# A minibinder at the surface of Arabidopsis FAD synthetase 1

The target was chloroplastic FAD synthetase 1 (RIBF1) from Arabidopsis thaliana.

Target sequence: AEGLSPVAGGIVALGKFDALHIGHRELAIQAARIGTPYLLSFVGLAEVLGWKPRAPIVAKCDRKRVLSSWASYCGNIAPVEFEIEFASVRHLNPQQFVEKLSRELRVCGVVAGENYRFGYRASGDASELVRLCKDFGISAYIINSVMDKNQVSVNTEEEDSKSKERGQVSSTRVRHALAAGDVRYVTELLGRPHRVISRTRTQDLTSKRGRISLQTSSLLNLPPGNGVYKACSLIVGDKHPISCKVIVDTSNLYIETEEERFHNSDESQEFQLLGIEFG

Starting binder sequence: GTDDERDLVEEYKELAEELRKLAKETGDELLKRAAELISEAIDLLTQAQEILLNDWLILDLVWQAMELLDEAMRLIEKAVKT

All structures and binding effects described here were predicted by computation, and none was measured.

## The second and third helices

The first step changed the binder's glutamine 49 to phenylalanine and tryptophan 63 to tyrosine. The modelled interaction stayed about the same, so the starting design remained the running best. In the second helix, Gln49 had lacked a steady partner, whereas Phe49 lay against target Trp51 and made a backbone hydrogen bond to target Arg54. In the third helix, position 63 traded contact with target Arg121 for a hydrogen bond to target Arg90. Gains and losses may have cancelled.

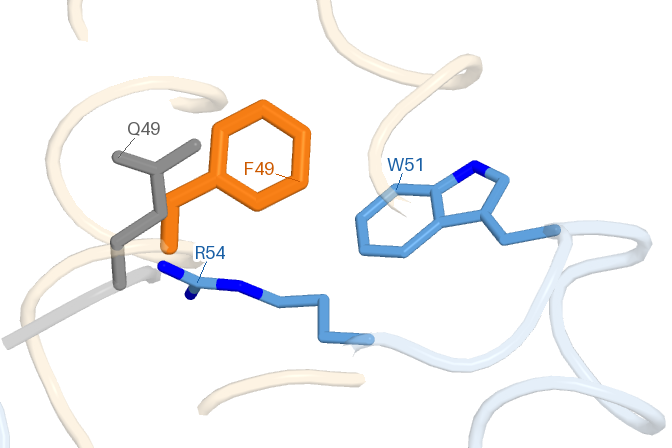
Glutamine 49 to phenylalanine, with the old side chain in gray, the new one in orange, and target Trp51 and Arg54 in blue. The close-ups each come from a single predicted structure, whose polar contacts are dashed; only those that persist from model to model count as bonds in the text.

Swapping glutamine 49 to histidine and aspartate 55 to glutamine made the modelled interaction weaker, and neither swap was kept. Binder Asp55 had formed a salt bridge with target Lys16 while resting against the target's Phe42, Leu45 and Phe86. Losing its charge was a plausible cost, but the variant could not be placed reliably on the target, and the two effects could not be separated.

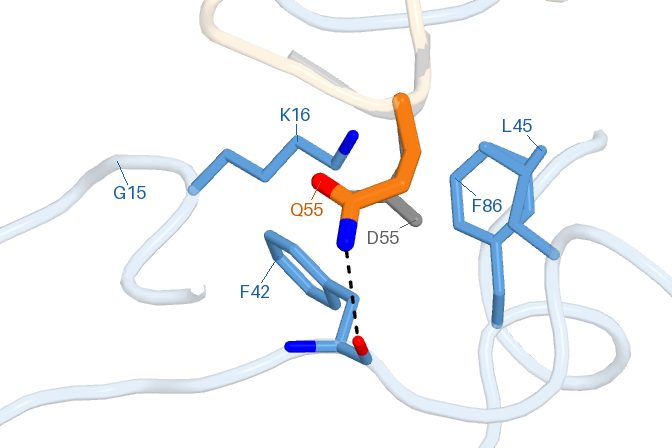
Aspartate 55 to glutamine, shown with target Lys16, Phe42, Leu45 and Phe86.

Next came glutamate 5 to isoleucine with tryptophan 56 to aspartate, a pair that was expected to hurt greatly and was dropped. Binder Glu5 had touched target Trp51, while binder Trp56 had occupied a pocket lined by the target's Phe42, Phe86, Val89, Phe97 and Phe118, among others. A small, charged side chain would fill that greasy space poorly and be costly to strip of water. This made position 56 the likelier cause, although no dependable model of the complex emerged.

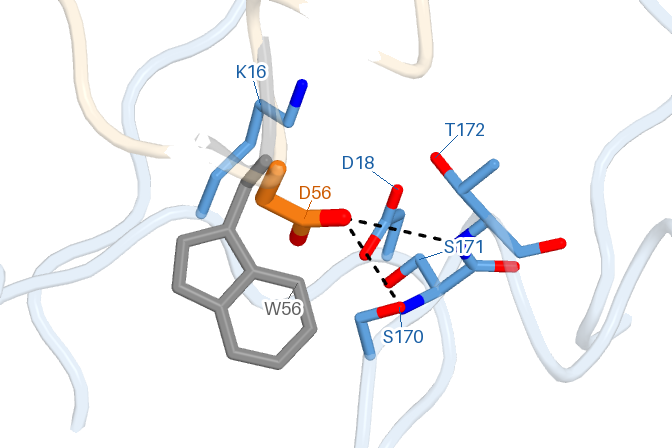
Tryptophan 56 to aspartate, with the old binder laid onto the new pose and target Lys16, Asp18 and Ser170 to Thr172 drawn.

With aspartate 3 changed to proline and glutamine 49 to tyrosine, the modelled interaction got stronger, and this variant became the running best. Neither original residue had held a steady contact. Pro3 only grazed target Lys52, but Tyr49 leaned on target Arg54 and formed a backbone hydrogen bond with it. An aromatic ring offers arginine a broad face to lie against, and proline can stiffen the end of a chain, so either swap could have contributed.

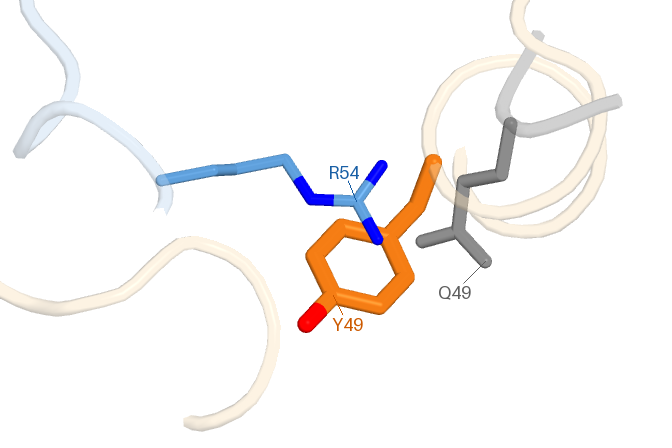
Glutamine 49 to tyrosine, beside target Arg54.

## The loop leading into the third helix

A step combining threonine 2 to tryptophan with asparagine 54 to aspartate left the modelled interaction far weaker and was set aside. Binder Thr2 had only brushed target Lys52, whereas binder Asn54 had touched target Arg117 and hydrogen-bonded to its backbone. Aspartate lacks the amide that lets asparagine donate a hydrogen bond, which may have mattered. The variant's placement was uncertain, however, and the bulky Trp2 could also have been responsible.

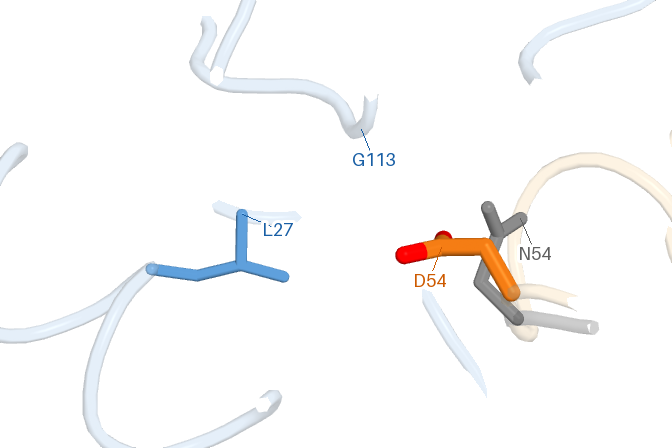
Asparagine 54 to aspartate, with the old binder superimposed on the new pose and target Leu27 and Gly113 drawn.

Changing leucine 52 to serine and aspartate 55 to methionine was expected to hurt, so the running best stood. Leu52 had rested on target Arg175, while Ser52 made hydrogen bonds to the target's Ser171 and Thr172. Met55 kept the nonpolar neighbours of Asp55 and added target Val43, but lost the salt bridge to target Lys16. The new contacts apparently could not make up for that charge pair, though neither swap was tested alone.

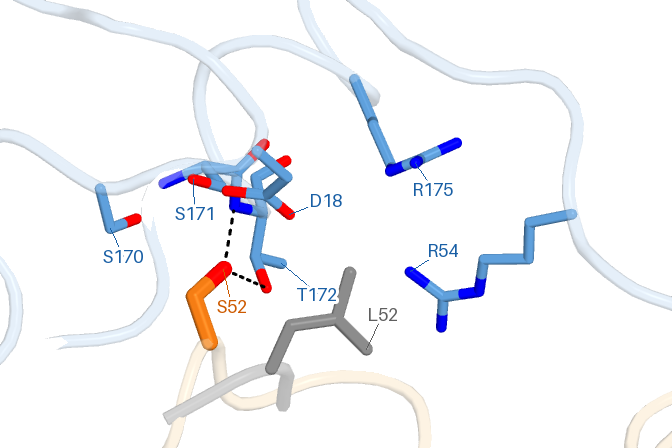
Leucine 52 to serine, shown with target Ser170, Ser171, Thr172 and Arg175.

The modelled interaction got slightly stronger when leucine 52 went to aspartate and leucine 53 to glycine, and both swaps were carried forward. Asp52 settled against the target's Ser170 and Ser171, hydrogen-bonding to the latter's backbone and side chain. Those serines lay at the start of a helix, where exposed backbone amides often welcome a carboxylate, although the like charge of nearby target Asp18 may have limited the benefit. Gly53, like the leucine before it, made only glancing contact.

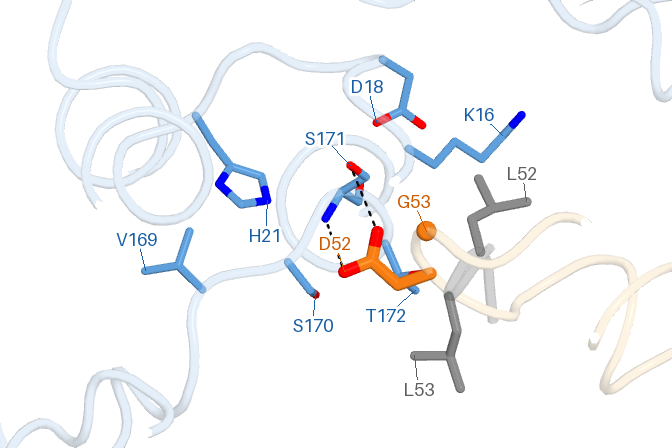
Leucine 52 to aspartate and leucine 53 to glycine, shown with target Lys16, Asp18, Ser170, Ser171 and Thr172.

## Along the target loop from Asn115 to Ala122

On its own, tryptophan 63 to methionine was expected to help, and it joined the running best. Met63 lay against the target's Tyr120 and Arg121, just as Trp63 had, and a salt bridge appeared between binder Glu67 and target Arg121. The slimmer, more flexible methionine may have let that arginine settle more comfortably along the third helix.

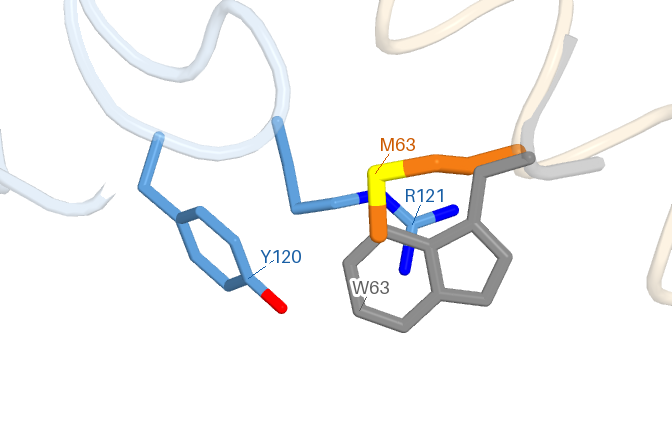
Tryptophan 63 to methionine, beside target Tyr120 and Arg121.

Swapping leucine 57 to methionine made little difference to the modelled interaction, and leucine was retained. The side chain moved its contact from target Ala122 to target Arg117, apparently an even exchange. Elsewhere, binder Asp43 gained a salt bridge with target Lys162, while binder Asp52 came near the like charge of target Glu165.

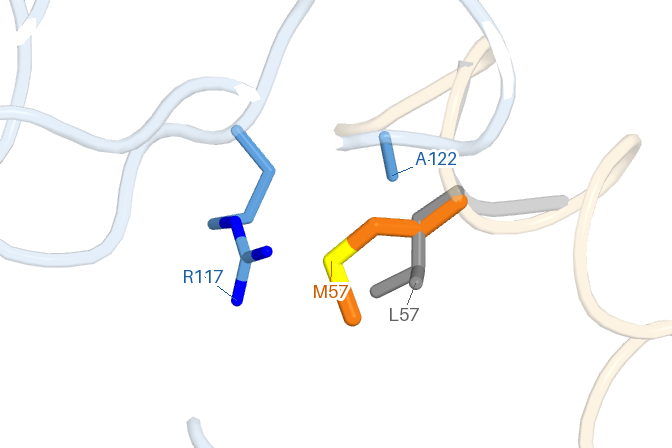
Leucine 57 to methionine, shown with target Arg117 and Ala122.

Lengthening asparagine 54 to glutamine was expected neither to help nor to hurt, and it was not adopted. Gln54 preserved the hydrogen bond to the backbone of target Arg117 and reached that of target Asn115 as well. The extra bond brought no evident reward, perhaps because a longer side chain gives up more freedom when pinned down.

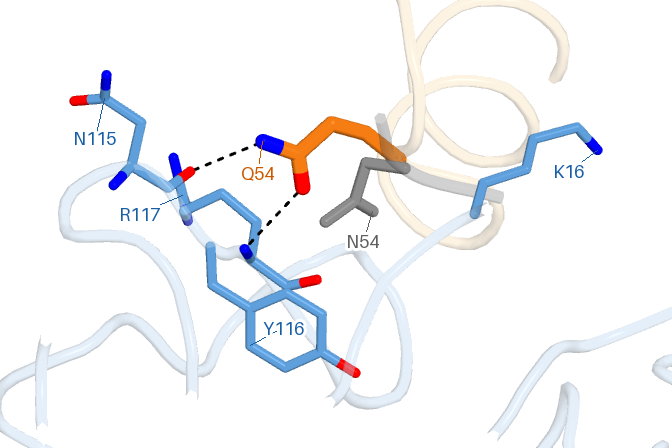
Asparagine 54 to glutamine, shown with target Asn115, Tyr116 and Arg117.

After a change of leucine 57 to aspartate, the modelled interaction was about as strong as before, and the running best stayed in place. Asp57 touched target Arg117 instead of target Ala122, but formed no salt bridge. Binder Glu5 did gain one with target Arg54, and the hydrogen bonds of binder Asp52 shifted, all without net effect.

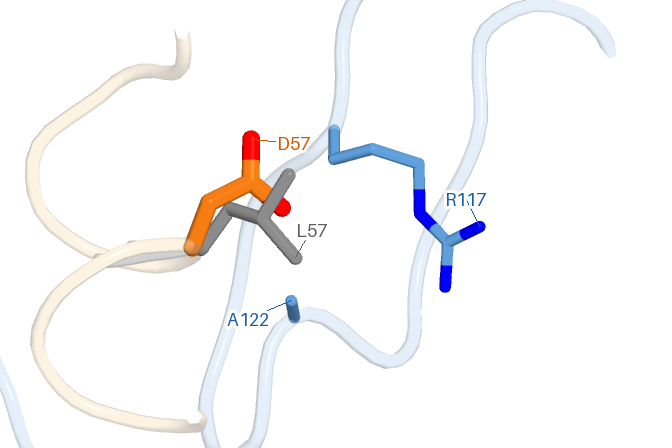
Leucine 57 to aspartate, with target Arg117 and Ala122 alongside.

The following step took leucine 57 to glutamate. The modelled interaction got stronger, and the swap was kept. Glu57 also left target Ala122 for target Arg117, so the contacts alone did not explain its advantage. Methionine had offered length without charge, and aspartate charge with less reach. Glutamate may have suited the arginine by supplying both, although no salt bridge was seen.

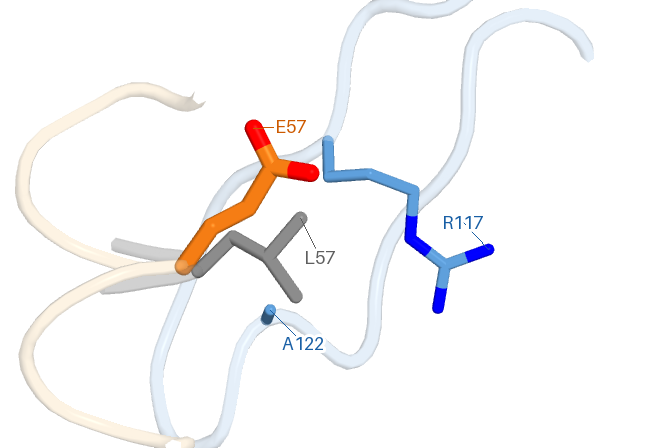
Leucine 57 to glutamate, near target Arg117 and Ala122.

## The connecting loop and its flanking helices

Together, aspartate 52 to lysine and asparagine 54 to phenylalanine left the modelled interaction essentially level, and neither was carried forward. Lys52 gave up the aspartate's hydrogen bonds to the target's Ser171 and Thr172. Phe54 lost the bond to the backbone of target Arg117 but spread across the target's Gly15, Asn115, Tyr116 and Arg117. Broader packing may have compensated for the missing polar contacts.

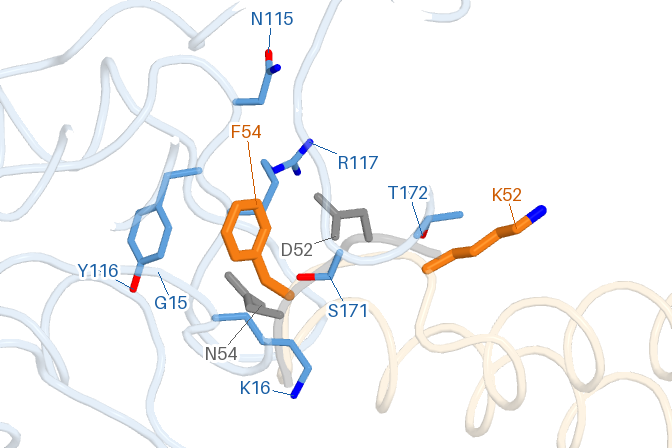
Asparagine 54 to phenylalanine and aspartate 52 to lysine, shown with target Gly15, Asn115 to Arg117, Ser171 and Thr172.

Pairing aspartate 52 to histidine with aspartate 55 to tyrosine was expected to hurt, and both aspartates stayed. His52 scarcely reached target Thr172 and made none of the earlier hydrogen bonds. Tyr55 lay against the target's Phe42, Val43, Leu45 and Phe86 and bonded to the Phe42 backbone, but the salt bridge to target Lys16 was gone. Glutamine, methionine and tyrosine at position 55 had now each accompanied weaker predicted binding, which suggested a need for the charge, though each had come with a second swap.

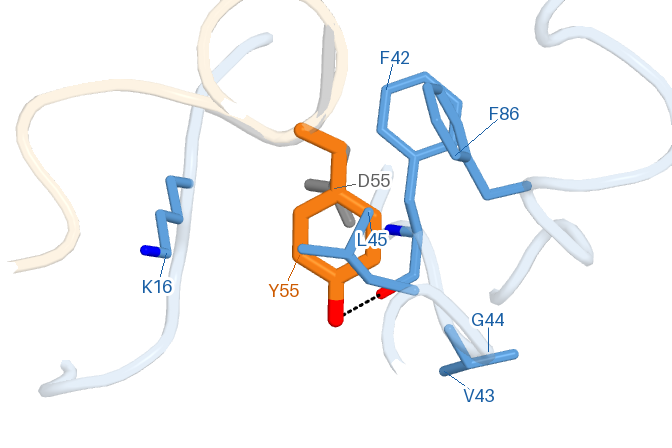
Aspartate 55 to tyrosine, shown with target Lys16, Phe42, Val43, Leu45 and Phe86.

Glutamate 5 to leucine, combined with asparagine 54 to threonine, made the modelled interaction slightly stronger and gave a new running best. Leu5 met target Trp51 as the glutamate had, but offered the ring a nonpolar surface. Thr54 held the hydrogen bond to the backbone of target Arg117 and added contact with target Tyr116. Binder Leu45 also reached target Trp51, and binder Pro3 bonded backbone to backbone with target Lys52. The small gain could not be assigned to either swap.

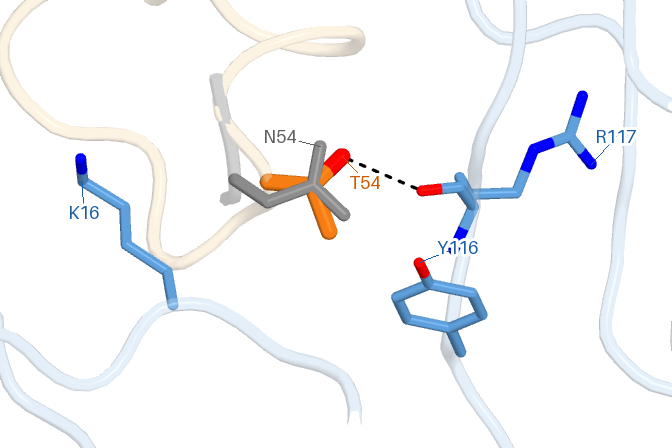
Asparagine 54 to threonine, shown with target Lys16, Tyr116 and Arg117.

The modelled interaction hardly changed on swapping glutamate 67 to tyrosine, so glutamate remained. Tyr67 found no lasting partner, and target Arg121 lost both this salt bridge and its contact with binder Met63. Meanwhile, binder Trp56 gained hydrogen bonds to the backbone of the target's Val89 and Arg90. Either these made up the difference, or the salt bridge had been worth little.

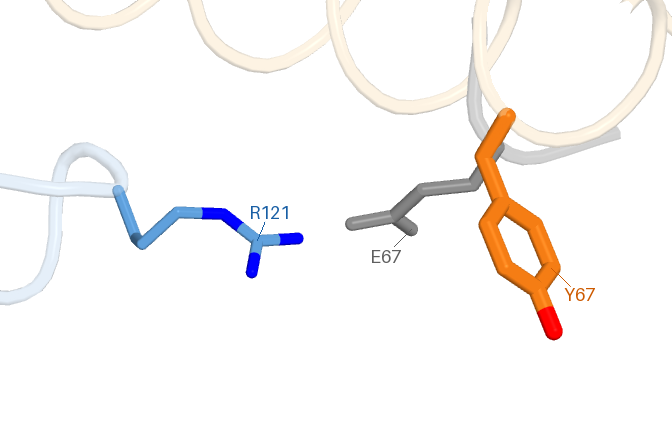
Glutamate 67 to tyrosine, shown with target Arg121.

Changing glycine 53 to glutamine made the modelled interaction weaker, and glycine was kept. Both residues merely skimmed target Lys16, but the surroundings shifted. Binder Glu50 lost its hydrogen bond to target His176 and exchanged a backbone bond to target Thr172 for a side-chain one, while binder Trp56 lost touch with target Ala122. Glycine may have allowed a loop shape that larger residues adopted less easily.

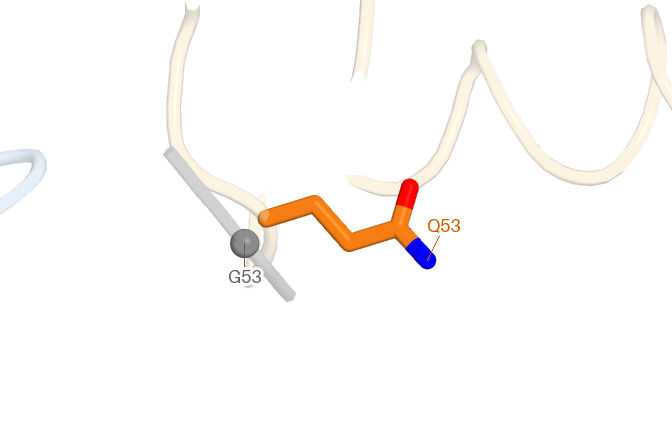
Glycine 53 to glutamine, with no target residue close enough to be drawn.

## The interface as a whole

The overall best design carried Pro3, Leu5, Tyr49, Asp52, Gly53, Thr54, Glu57 and Met63 in place of the starting residues, and its modelled interaction was far stronger than that of the start.

Final binder sequence: GTPDLRDLVEEYKELAEELRKLAKETGDELLKRAAELISEAIDLLTQAYEIDGTDWEILDLVMQAMELLDEAMRLIEKAVKT

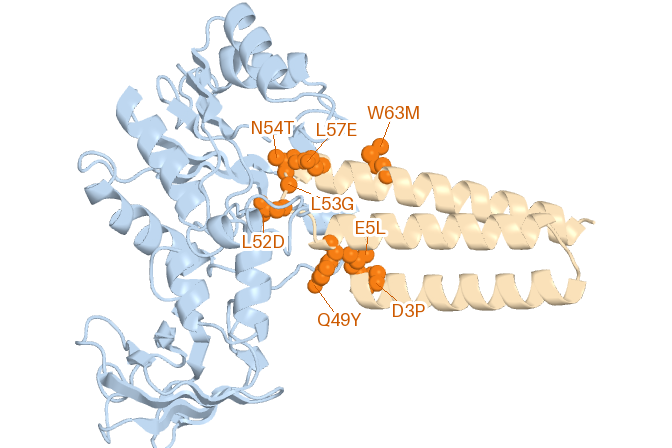
The whole final complex, with the target in pale blue, the binder in pale orange, and side chains that differ from the start as orange spheres.

The predictions favored a binder anchored by its third helix, with a large aromatic residue at 56 in the target's phenylalanine-rich pocket and an aspartate at 55 paired with target Lys16. The binder's Ile58, Leu59 and Val62, never varied, covered adjoining nonpolar surface. Along the target's arginine-bearing loop, the preference was for a long acidic side chain at 57 beside target Arg117 and a flexible nonpolar one at 63 against target Tyr120 and Arg121. That arginine also paired with binder Asp60 and Glu67, the latter being replaceable.

In the connecting loop, the predictions favored glycine at 53. More tentatively, because the evidence came from paired swaps, they favored short hydrogen-bonding residues at 52 and 54, tyrosine at 49 against target Arg54, proline at 3, and leucine at 5 against target Trp51. They argued against glutamine at 53 and against the combinations that removed the charge at 55 or put aspartate at 54 or 56. Added contacts alone were a poor guide, since several variants gained them with no rise in predicted binding strength.